# Design review of a minibinder against a bacterial SET domain methyltransferase

The starting design was a helical minibinder of 92 residues that laid its first two helices across strands and loops of the target, a bacterial SET domain-containing protein-lysine N-methyltransferase. All structures and binding outcomes here were computed, and none was measured experimentally.

Target sequence: MENGYELRKTATKGEGIFATKPFKAGETVLVGMIEKVLEKNDSHATQIGEDTYVRYAGLIIKTNHSCSPNCGVKENKAGVHALVAMKDISIDEEITFDYAMRNYTIAFFPDDNCTCGSEQCRGKISGWKDLPEEKKQEYKGKGFVVPYLLELDNKLGF

Starting binder: QSSSSSRKEALKLAVVISKEMLQAQEEIYELVSTKKKSKNYKELKKLQRRFNKYYEEFQEGFINAESLEELKDLIELQKEAQKLLEEIKKIQ

This is the structural model for those sequences.
Amino acid sequence: MENGYELRKTATKGEGIFATKPFKAGETVLVGMIEKVLEKNDSHATQIGEDTYVRYAGLIIKTNHSCSPNCGVKENKAGVHALVAMKDISIDEEITFDYAMRNYTIAFFPDDNCTCGSEQCRGKISGWKDLPEEKKQEYKGKGFVVPYLLELDNKLGF
Amino acid sequence: QSSSSSRKEALKLAVVISKEMLQAQEEIYELVSTKKKSKNYKELKKLQRRFNKYYEEFQEGFINAESLEELKDLIELQKEAQKLLEEIKKIQ
């Protein structure tokens, strides 16, 4: 009936998006439908370019971060994002992506800790700029990083 | 067309057609959900399922668009979805 995912609420984890059908690696899981273009970054904004921010409608904005995600980020001609399965996803598995795949920097306040639970958790949620080189190479090799992040690295000498 | 200018034009179109599809989806949901007791509820649900199929086709084409022309092709799907909304509005 639905798109194969749903929002679930837990007392201990907050909210997350969970699969209600299996997804194969390579399959599109969520599509960013643009609600509006924003002048500035805010807590509900998604960056799609160096100076371009949008608000997506729907559940894609509720997707949580993981340091060992099951989805990657891809874009279309307009810079619109989709989450694409990086590996097979089972029913009831939480759909996650690495926020570094679409954010160059992420500002965190002192109490920000990554609670994704992965064995290779980096301890905090950070953007592409601060992502370890090994991880950058992995995401680049798999094609699950939006191009403007690579352009920003080049522009800033990284 | 230059890649930078073409991307900005693509974004403008993407915003328009995306908002129209979202608005149609929201309106259809509201109309159908408030008419669960209607004698025509079965027909309303049938039209809603047809809209949902167009919406899925739109999303697939939307994310896979690699040119402004491919985005422009989605205008036809958006128009067909709008026709379904207008049909639903006519049902009591």
């Amino acid at each position: 009936m639905e798109n194969g995912y749903e929002l679930r609420k837990t007392a201990t984890k907050g909210e997350g998006i969970f699969a209600t059908k299996p997804f194969k690696a390579g399959e599109t899981v969520l599509v960013g439908m643009i609600e509006k273009v924003l002048e500035k970054n805010d807590s509900h904004a998604t960056q799609i370019g160096e100076d371009t921010y949008v608000r997506y409608a729907g559940l894609i904005i509720k997707t949580n971060h993981s340091c060992s995600p099951n989805c990657g980020v891809k874009e279309n001609k307009a810079g619109v994002h989709a989450l694409v399965a990086m590996k097979d996803i089972s029913i009831d598995e939480e759909i996650t992506f690495d926020y570094a795949m679409r954010n160059y920097t992420i500002a965190f306040f002192p109490d920000d800790n990554c609670t994704c639970g992965s064995e290779q958790c980096r301890g905090k949620i950070s953007g592409w700029k601060d992502l370890p080189e090994e991880k950058k190479q992995e995401y680049k090799g798999k094609g699950f990083v939006v191009p403007y992040l690579l352009e920003l690295d080049n522009k800033l000498g990284f | 067309q230059s890649s930078s200018s073409s991307r900005k034009e693509a974004l403008k179109l993407a915003v328009v057609i995306s908002k129209e599809m979202l608005q149609a989806q929201e309106e259809i949901y509201e109309l159908v959900s408030t008419k669960k007791k209607s004698k025509n509820y079965k027909e309303l649900k049938k039209l809603q399922r047809r809209f949902n199929k167009y919406y899925e086709e739109f999303q697939e084409g939307f994310i896979n668009a690699e040119s402004l022309e491919e985005l422009k092709d989605l205008i036809e799907l958006q128009k067909e979805a709008q026709k379904l909304l207008e049909e639903i509005k006519k049902i009591q």

On binder helix 1, Arg7 formed a salt bridge with target Glu75, Leu11 touched target Ile48, and Val15 and Ser18 met target Ile34. On helix 2, Tyr55, Phe58 and Phe62 gathered around target Met33. Each candidate was made from the baseline, the best design up to that point, and all mutations were in the binder.

1. Ser18→Ile + Leu71→Thr was predicted to leave the binder holding the target far less tightly. Ser18 had hydrogen-bonded to the backbone of target Ile34, while Leu71, on helix 3, had only grazed target Asn76 and Ala78. The candidate could not be placed reliably. Trading a small hydroxyl for a branched hydrocarbon may have hurt, but the two mutations were not separated.

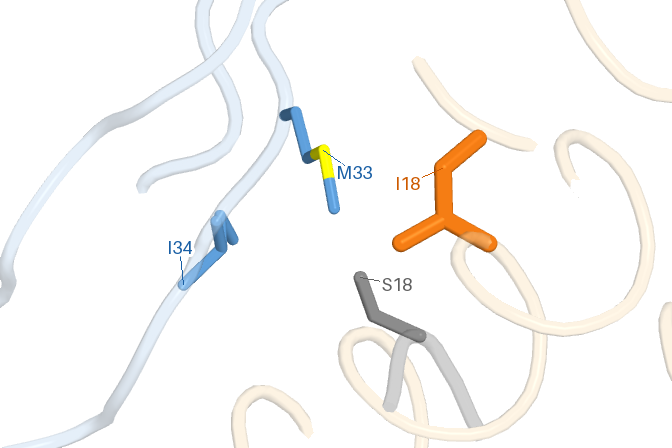
Ser18→Ile near target Met33 and Ile34, with the old side chain gray, the new one orange and target residues blue. In every panel, a dashed line is a polar contact in that particular model; the discussion ignores those that don't recur across predictions.

2. Leu22→Lys + Ile63→Thr gave a candidate modelled to bind about as strongly as the baseline. On helix 1, Lys22 kept target Ala57 but lost Met33. On helix 2, Thr63 kept target Ala82 and exchanged Val31 and His81 for Thr28. Binder Phe62 picked up target Val31, which perhaps offset the lost hydrophobic contact. Neither mutation was kept.

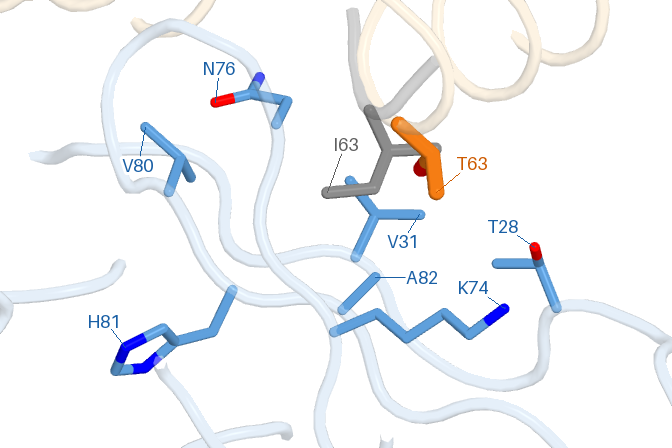
Ile63→Thr among target residues including Thr28, Val31, His81 and Ala82.

3. For Ser18→Met, the predicted outcome against the baseline was a large loss. Methionine could not supply serine's hydrogen bond to target Ile34, and no dependable binding arrangement emerged. The longer side chain may also have lacked room among the binder residues then around it. The starting design remained the baseline.

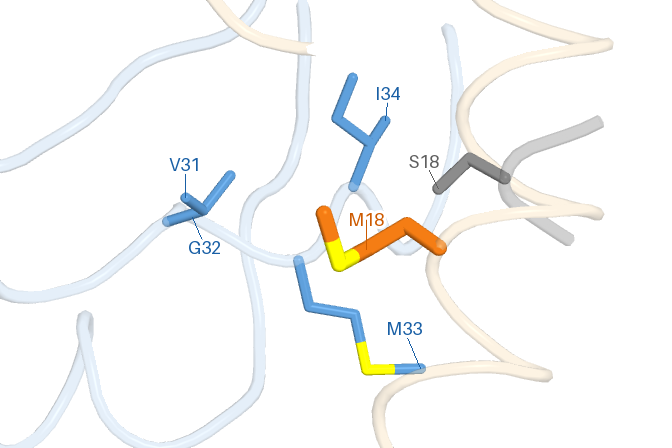
Ser18→Met beside target Val31, Gly32, Met33 and Ile34.

4. Arg7→Asp left predicted binding about as tight as before. Aspartate gave up the salt bridge to target Glu75 and a hydrogen bond to the backbone of target Ile48, and found no lasting partner. Other contacts shifted, and new backbone hydrogen bonds from binder Ile63 and Ala65 to target Asn76 may have compensated. Arg7 stayed.

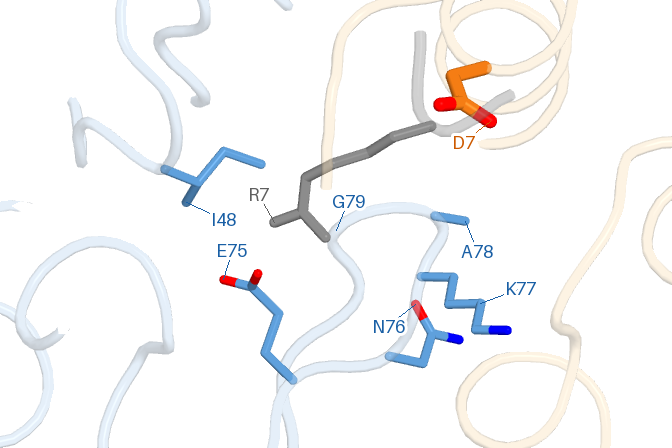
Arg7→Asp with target Ile48 and the stretch from Glu75 to Gly79.

5. The Leu22→Ile candidate was expected to bind about as strongly as the baseline. Isoleucine preserved leucine's contacts with target Met33 and Ala57, as suited a similar hydrocarbon side chain, and also reached target Glu35. The extra contact brought no evident benefit, and the mutation was set aside.

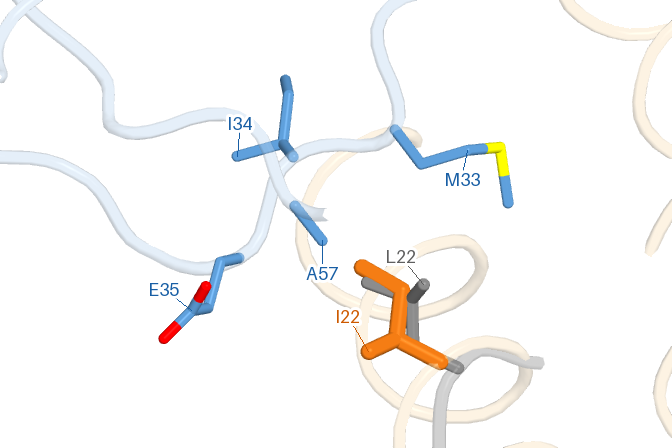
Leu22→Ile near target Met33, Ile34, Glu35 and Ala57.

6. For Lys19→Thr + Met21→Arg, both on helix 1, the computed result was a loss of binding. The shorter Thr19 no longer reached target Glu35. Arg21 settled against target Met33, which Met21 had only brushed, while binder Tyr55 lost its contact there. Either disturbance could have been responsible, and both mutations were dropped.

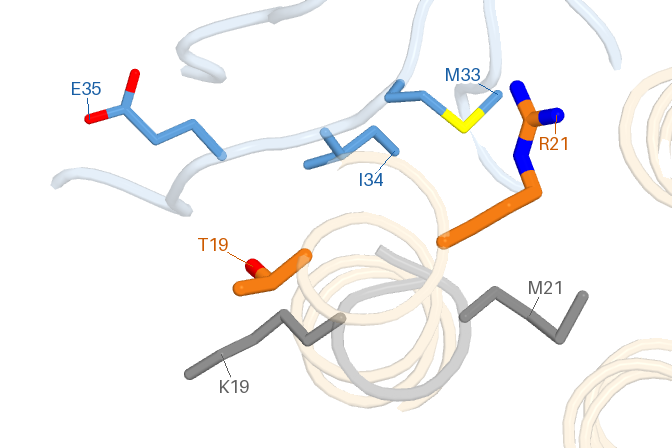
Lys19→Thr and Met21→Arg along target Met33, Ile34 and Glu35.

7. Leu11→Phe was predicted to tighten binding. From this helix 1 position, leucine had rested on target Ile48 alone. The phenyl ring kept that contact and spread across target Ile34, Val37, Thr52 and Val54, while binder Val15 gained target Val37. The larger side chain apparently filled a mostly hydrophobic patch that leucine had left underused. This candidate became the baseline.

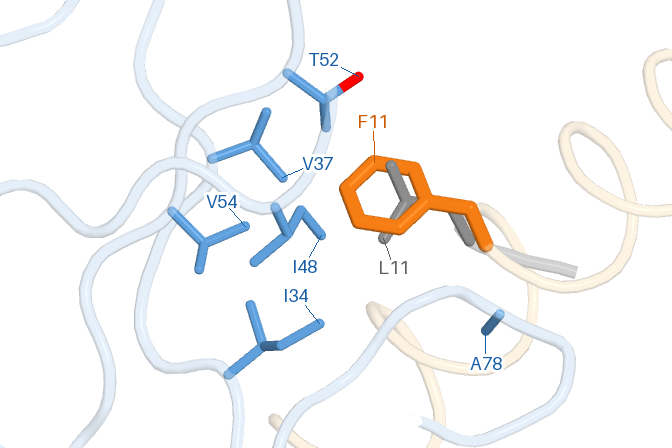
Leu11→Phe among target Ile34, Val37, Ile48, Thr52, Val54 and Ala78.

8. With Gln59→Ile + Phe62→His, both on helix 2, the candidate was modelled to bind far less strongly than the baseline. Gln59 had lain against target Val31, and Phe62 against target Met33 and Val80. The new placement was too uncertain to interpret. A polar histidine plausibly suited those hydrophobic neighbors poorly, though Ile59 may have contributed. Neither was kept.

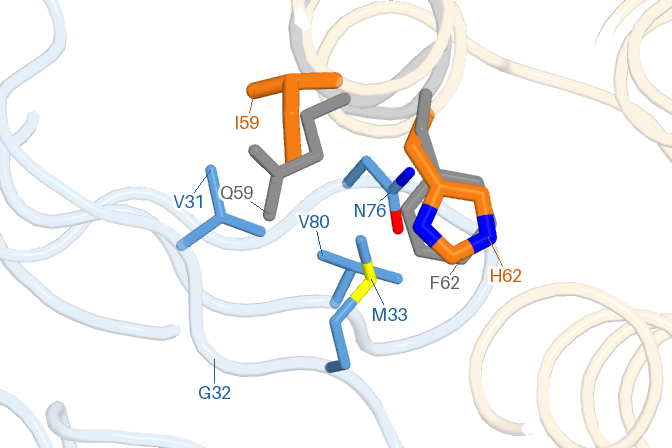
Gln59→Ile and Phe62→His near target Val31, Met33, Asn76 and Val80.

9. For Glu56→Gly + Ser67→Gln, the predicted outcome was a wash. Glu56, on helix 2, had only skimmed target Glu2, and glycine made no persistent contact. In the binder's loop, Gln67 touched target Lys77 as lightly as serine had. Both positions seemed peripheral, and the baseline stood.

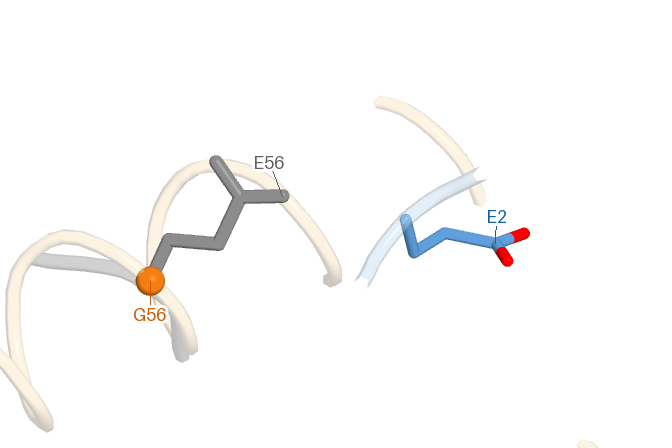
Glu56→Gly beside target Glu2.

10. Ser18→Met + Phe62→Leu left the binder with a tighter predicted hold. Met18 exchanged serine's hydrogen bond for hydrophobic contact spanning target Met33, Ile34 and Val80. Leu62 released target Met33 but kept target Val80 and the backbone hydrogen bond to target Asn76. Since Ser18→Met alone had fared badly in candidate 3, the smaller Leu62 probably made room for it, although Phe11 had also arrived in the meantime. Both mutations joined the baseline.

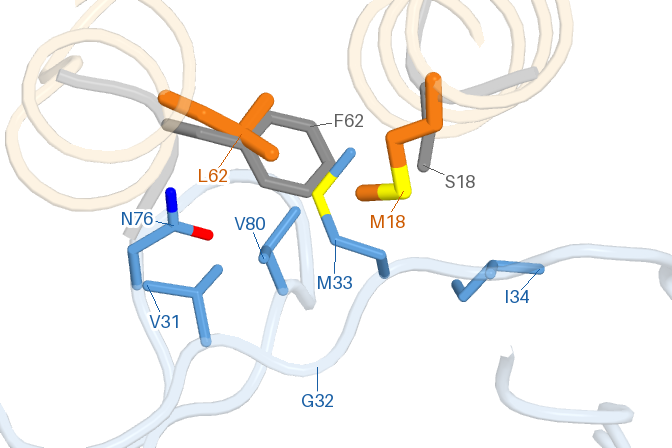
Ser18→Met and Phe62→Leu around target Met33, Ile34, Asn76 and Val80.

11. The Arg7→Glu + Ala10→Val + Phe58→Trp candidate was computed to bind less strongly than the baseline. Glu7 lost the salt bridge to target Glu75 and a hydrogen bond to the backbone of target Lys77. Val10 still met target Ala78 and Trp58 still met target Met33, but binder Tyr55 lost its contact with that methionine. An acid at position 7 had been tolerated earlier, so crowding by tryptophan was also a plausible cause. None was carried forward.

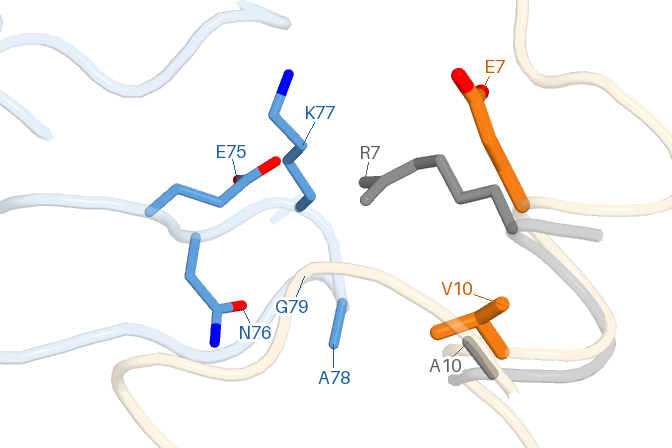
Arg7→Glu and Ala10→Val facing target Glu75 through Gly79.

12. Gln48→Met was expected to leave binding about as tight as before. Neither side chain at this helix 2 position engaged the target consistently, which probably explained the indifference. Binder Arg7 lost its hydrogen bond to target Lys77 at no apparent cost. The baseline was unchanged.

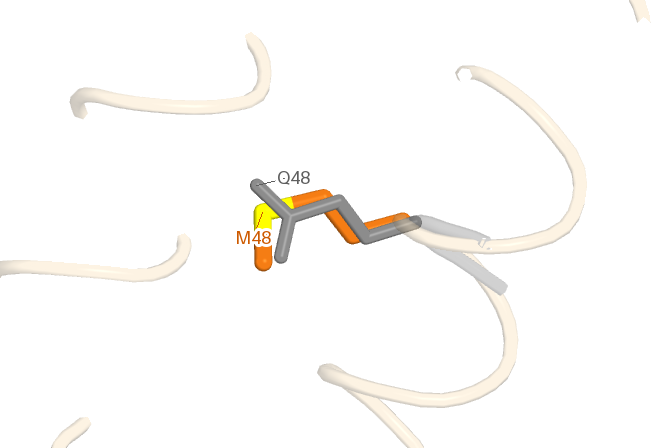
Gln48→Met, with no target residue close enough to be drawn.

13. With Arg7→Phe + Gln59→Arg, the candidate was predicted to bind far less strongly than the baseline. No trustworthy pose was found. Phenylalanine could not reproduce Arg7's polar links to target Glu75 and Lys77, and Arg59 put a long, charged side chain where glutamine had met hydrophobic target Val31. The two effects could not be told apart, and the pair was discarded.

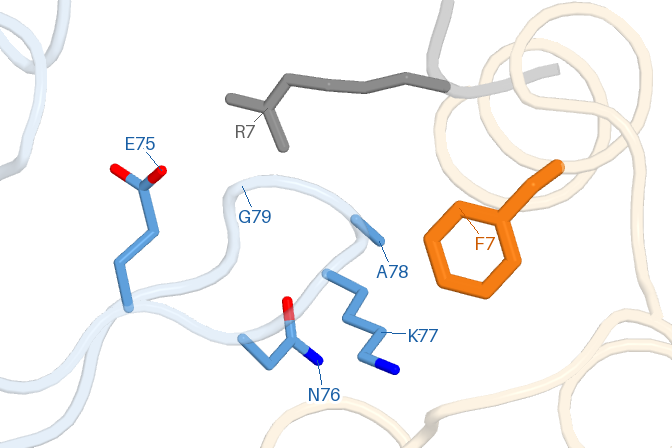
Arg7→Phe, laid onto the earlier design's pose, near target Glu75 through Gly79.

14. For Ala10→Met + Lys19→Gln + Glu56→Leu, the modelled outcome was a gain in binding. Met10 reached target Lys77 as well as Ala78. Gln19 lay against target Glu35 and hydrogen-bonded to its backbone, where lysine had by then made only glancing contact. Leu56 removed a negative charge near target Glu2 and touched target Asn3. Any of these might have helped, although removing that charge in candidate 9 had brought no gain. All three entered the baseline.

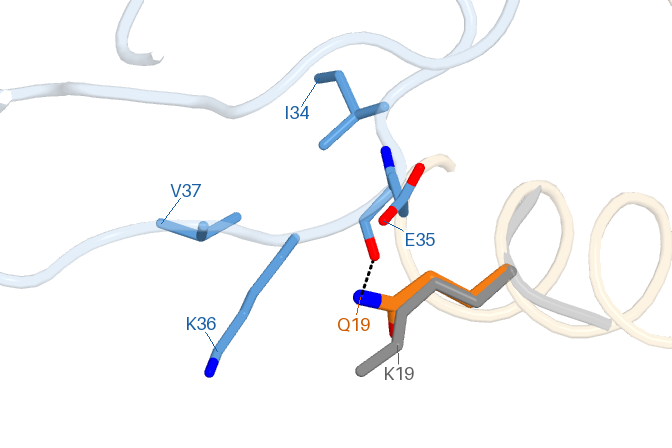
Lys19→Gln alongside target Ile34, Glu35, Lys36 and Val37.

15. Gln59→Leu left computed binding about as tight as the baseline's. Leucine kept target Val31 and added target Met33, a reasonable match for a nonpolar side chain, but binder Leu56 lost target Asn3. The changes may have cancelled, and Gln59 was retained.

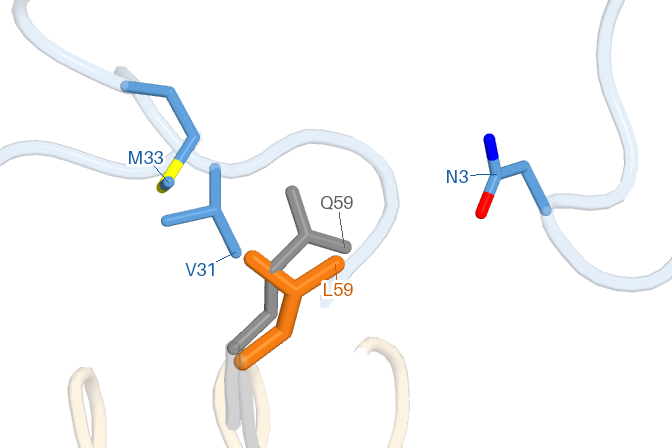
Gln59→Leu near target Asn3, Val31 and Met33.

16. The Phe11→Val + Met18→Phe + Leu62→Phe candidate was predicted to bind far less strongly than the baseline. Val11 kept only target Ala78, abandoning the patch around target Ile34, Val37 and Ile48. Phe18 left target Val80 for Glu35 and Ala57, while Phe62 returned to target Met33. Binder Val15, Gln19 and Leu22 all lost contacts. An emptied patch and crowding between the two rings were both plausible causes, and the mutations were rejected.

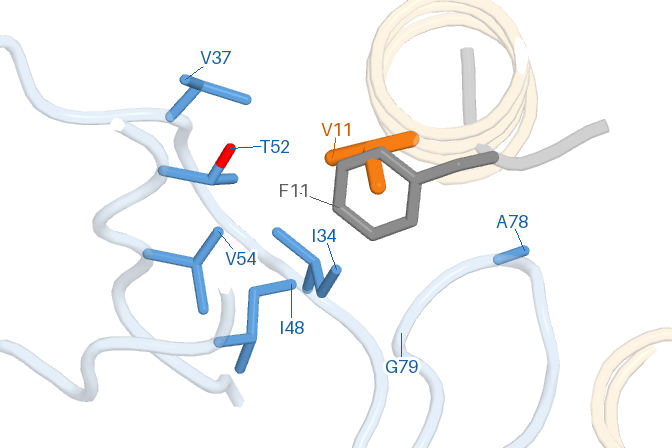
Phe11→Val among target residues including Ile34, Val37, Ile48, Thr52 and Ala78.

The best design overall was candidate 14, which carried Ala10→Met + Leu11→Phe + Ser18→Met + Lys19→Gln + Glu56→Leu + Phe62→Leu. Its interface was modelled with confidence, and its predicted binding was far better than the starting design's.

Final binder: QSSSSSRKEMFKLAVVIMQEMLQAQEEIYELVSTKKKSKNYKELKKLQRRFNKYYLEFQEGLINAESLEELKDLIELQKEAQKLLEEIKKIQ

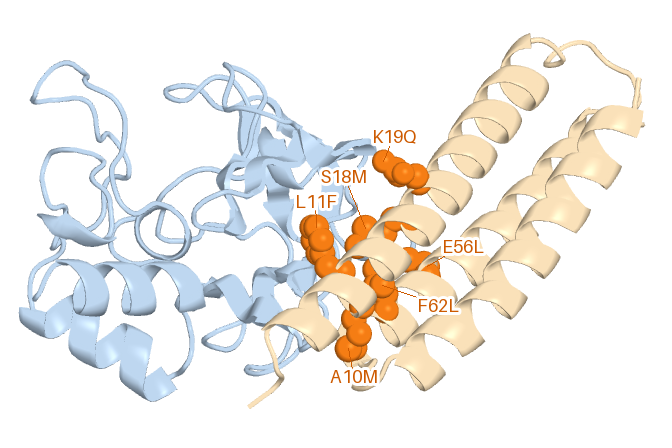
The whole final complex, with the target pale blue, the binder pale orange and side chains that differ from the start as orange spheres.

The predictions favored hydrophobic side chains fitted to two adjoining parts of the target. The patch around target Ile34, Val37 and Ile48 preferred a large aromatic residue at binder position 11, the only gain traced to a single mutation. Around target Met33 and Val80, binder positions 18 and 62 appeared to work as a pair, best with a flexible methionine beside a leucine. Binder Val15, Leu22, Tyr55, Phe58 and Ile63 completed the hydrophobic face, and the backbone at positions 62 and 63 hydrogen-bonded to target Asn76. At the edges, the predictions favored, as a group, a long nonpolar residue at binder position 10, a hydrogen-bonding amide at 19 and leucine at 56.

The predictions argued against enlarging binder position 18 while 62 was phenylalanine, since every such candidate fared far worse. With less certainty, because other mutations came with them, they also disfavored a small residue at 11, histidine at 62, tryptophan at 58 and arginine at 21 or 59.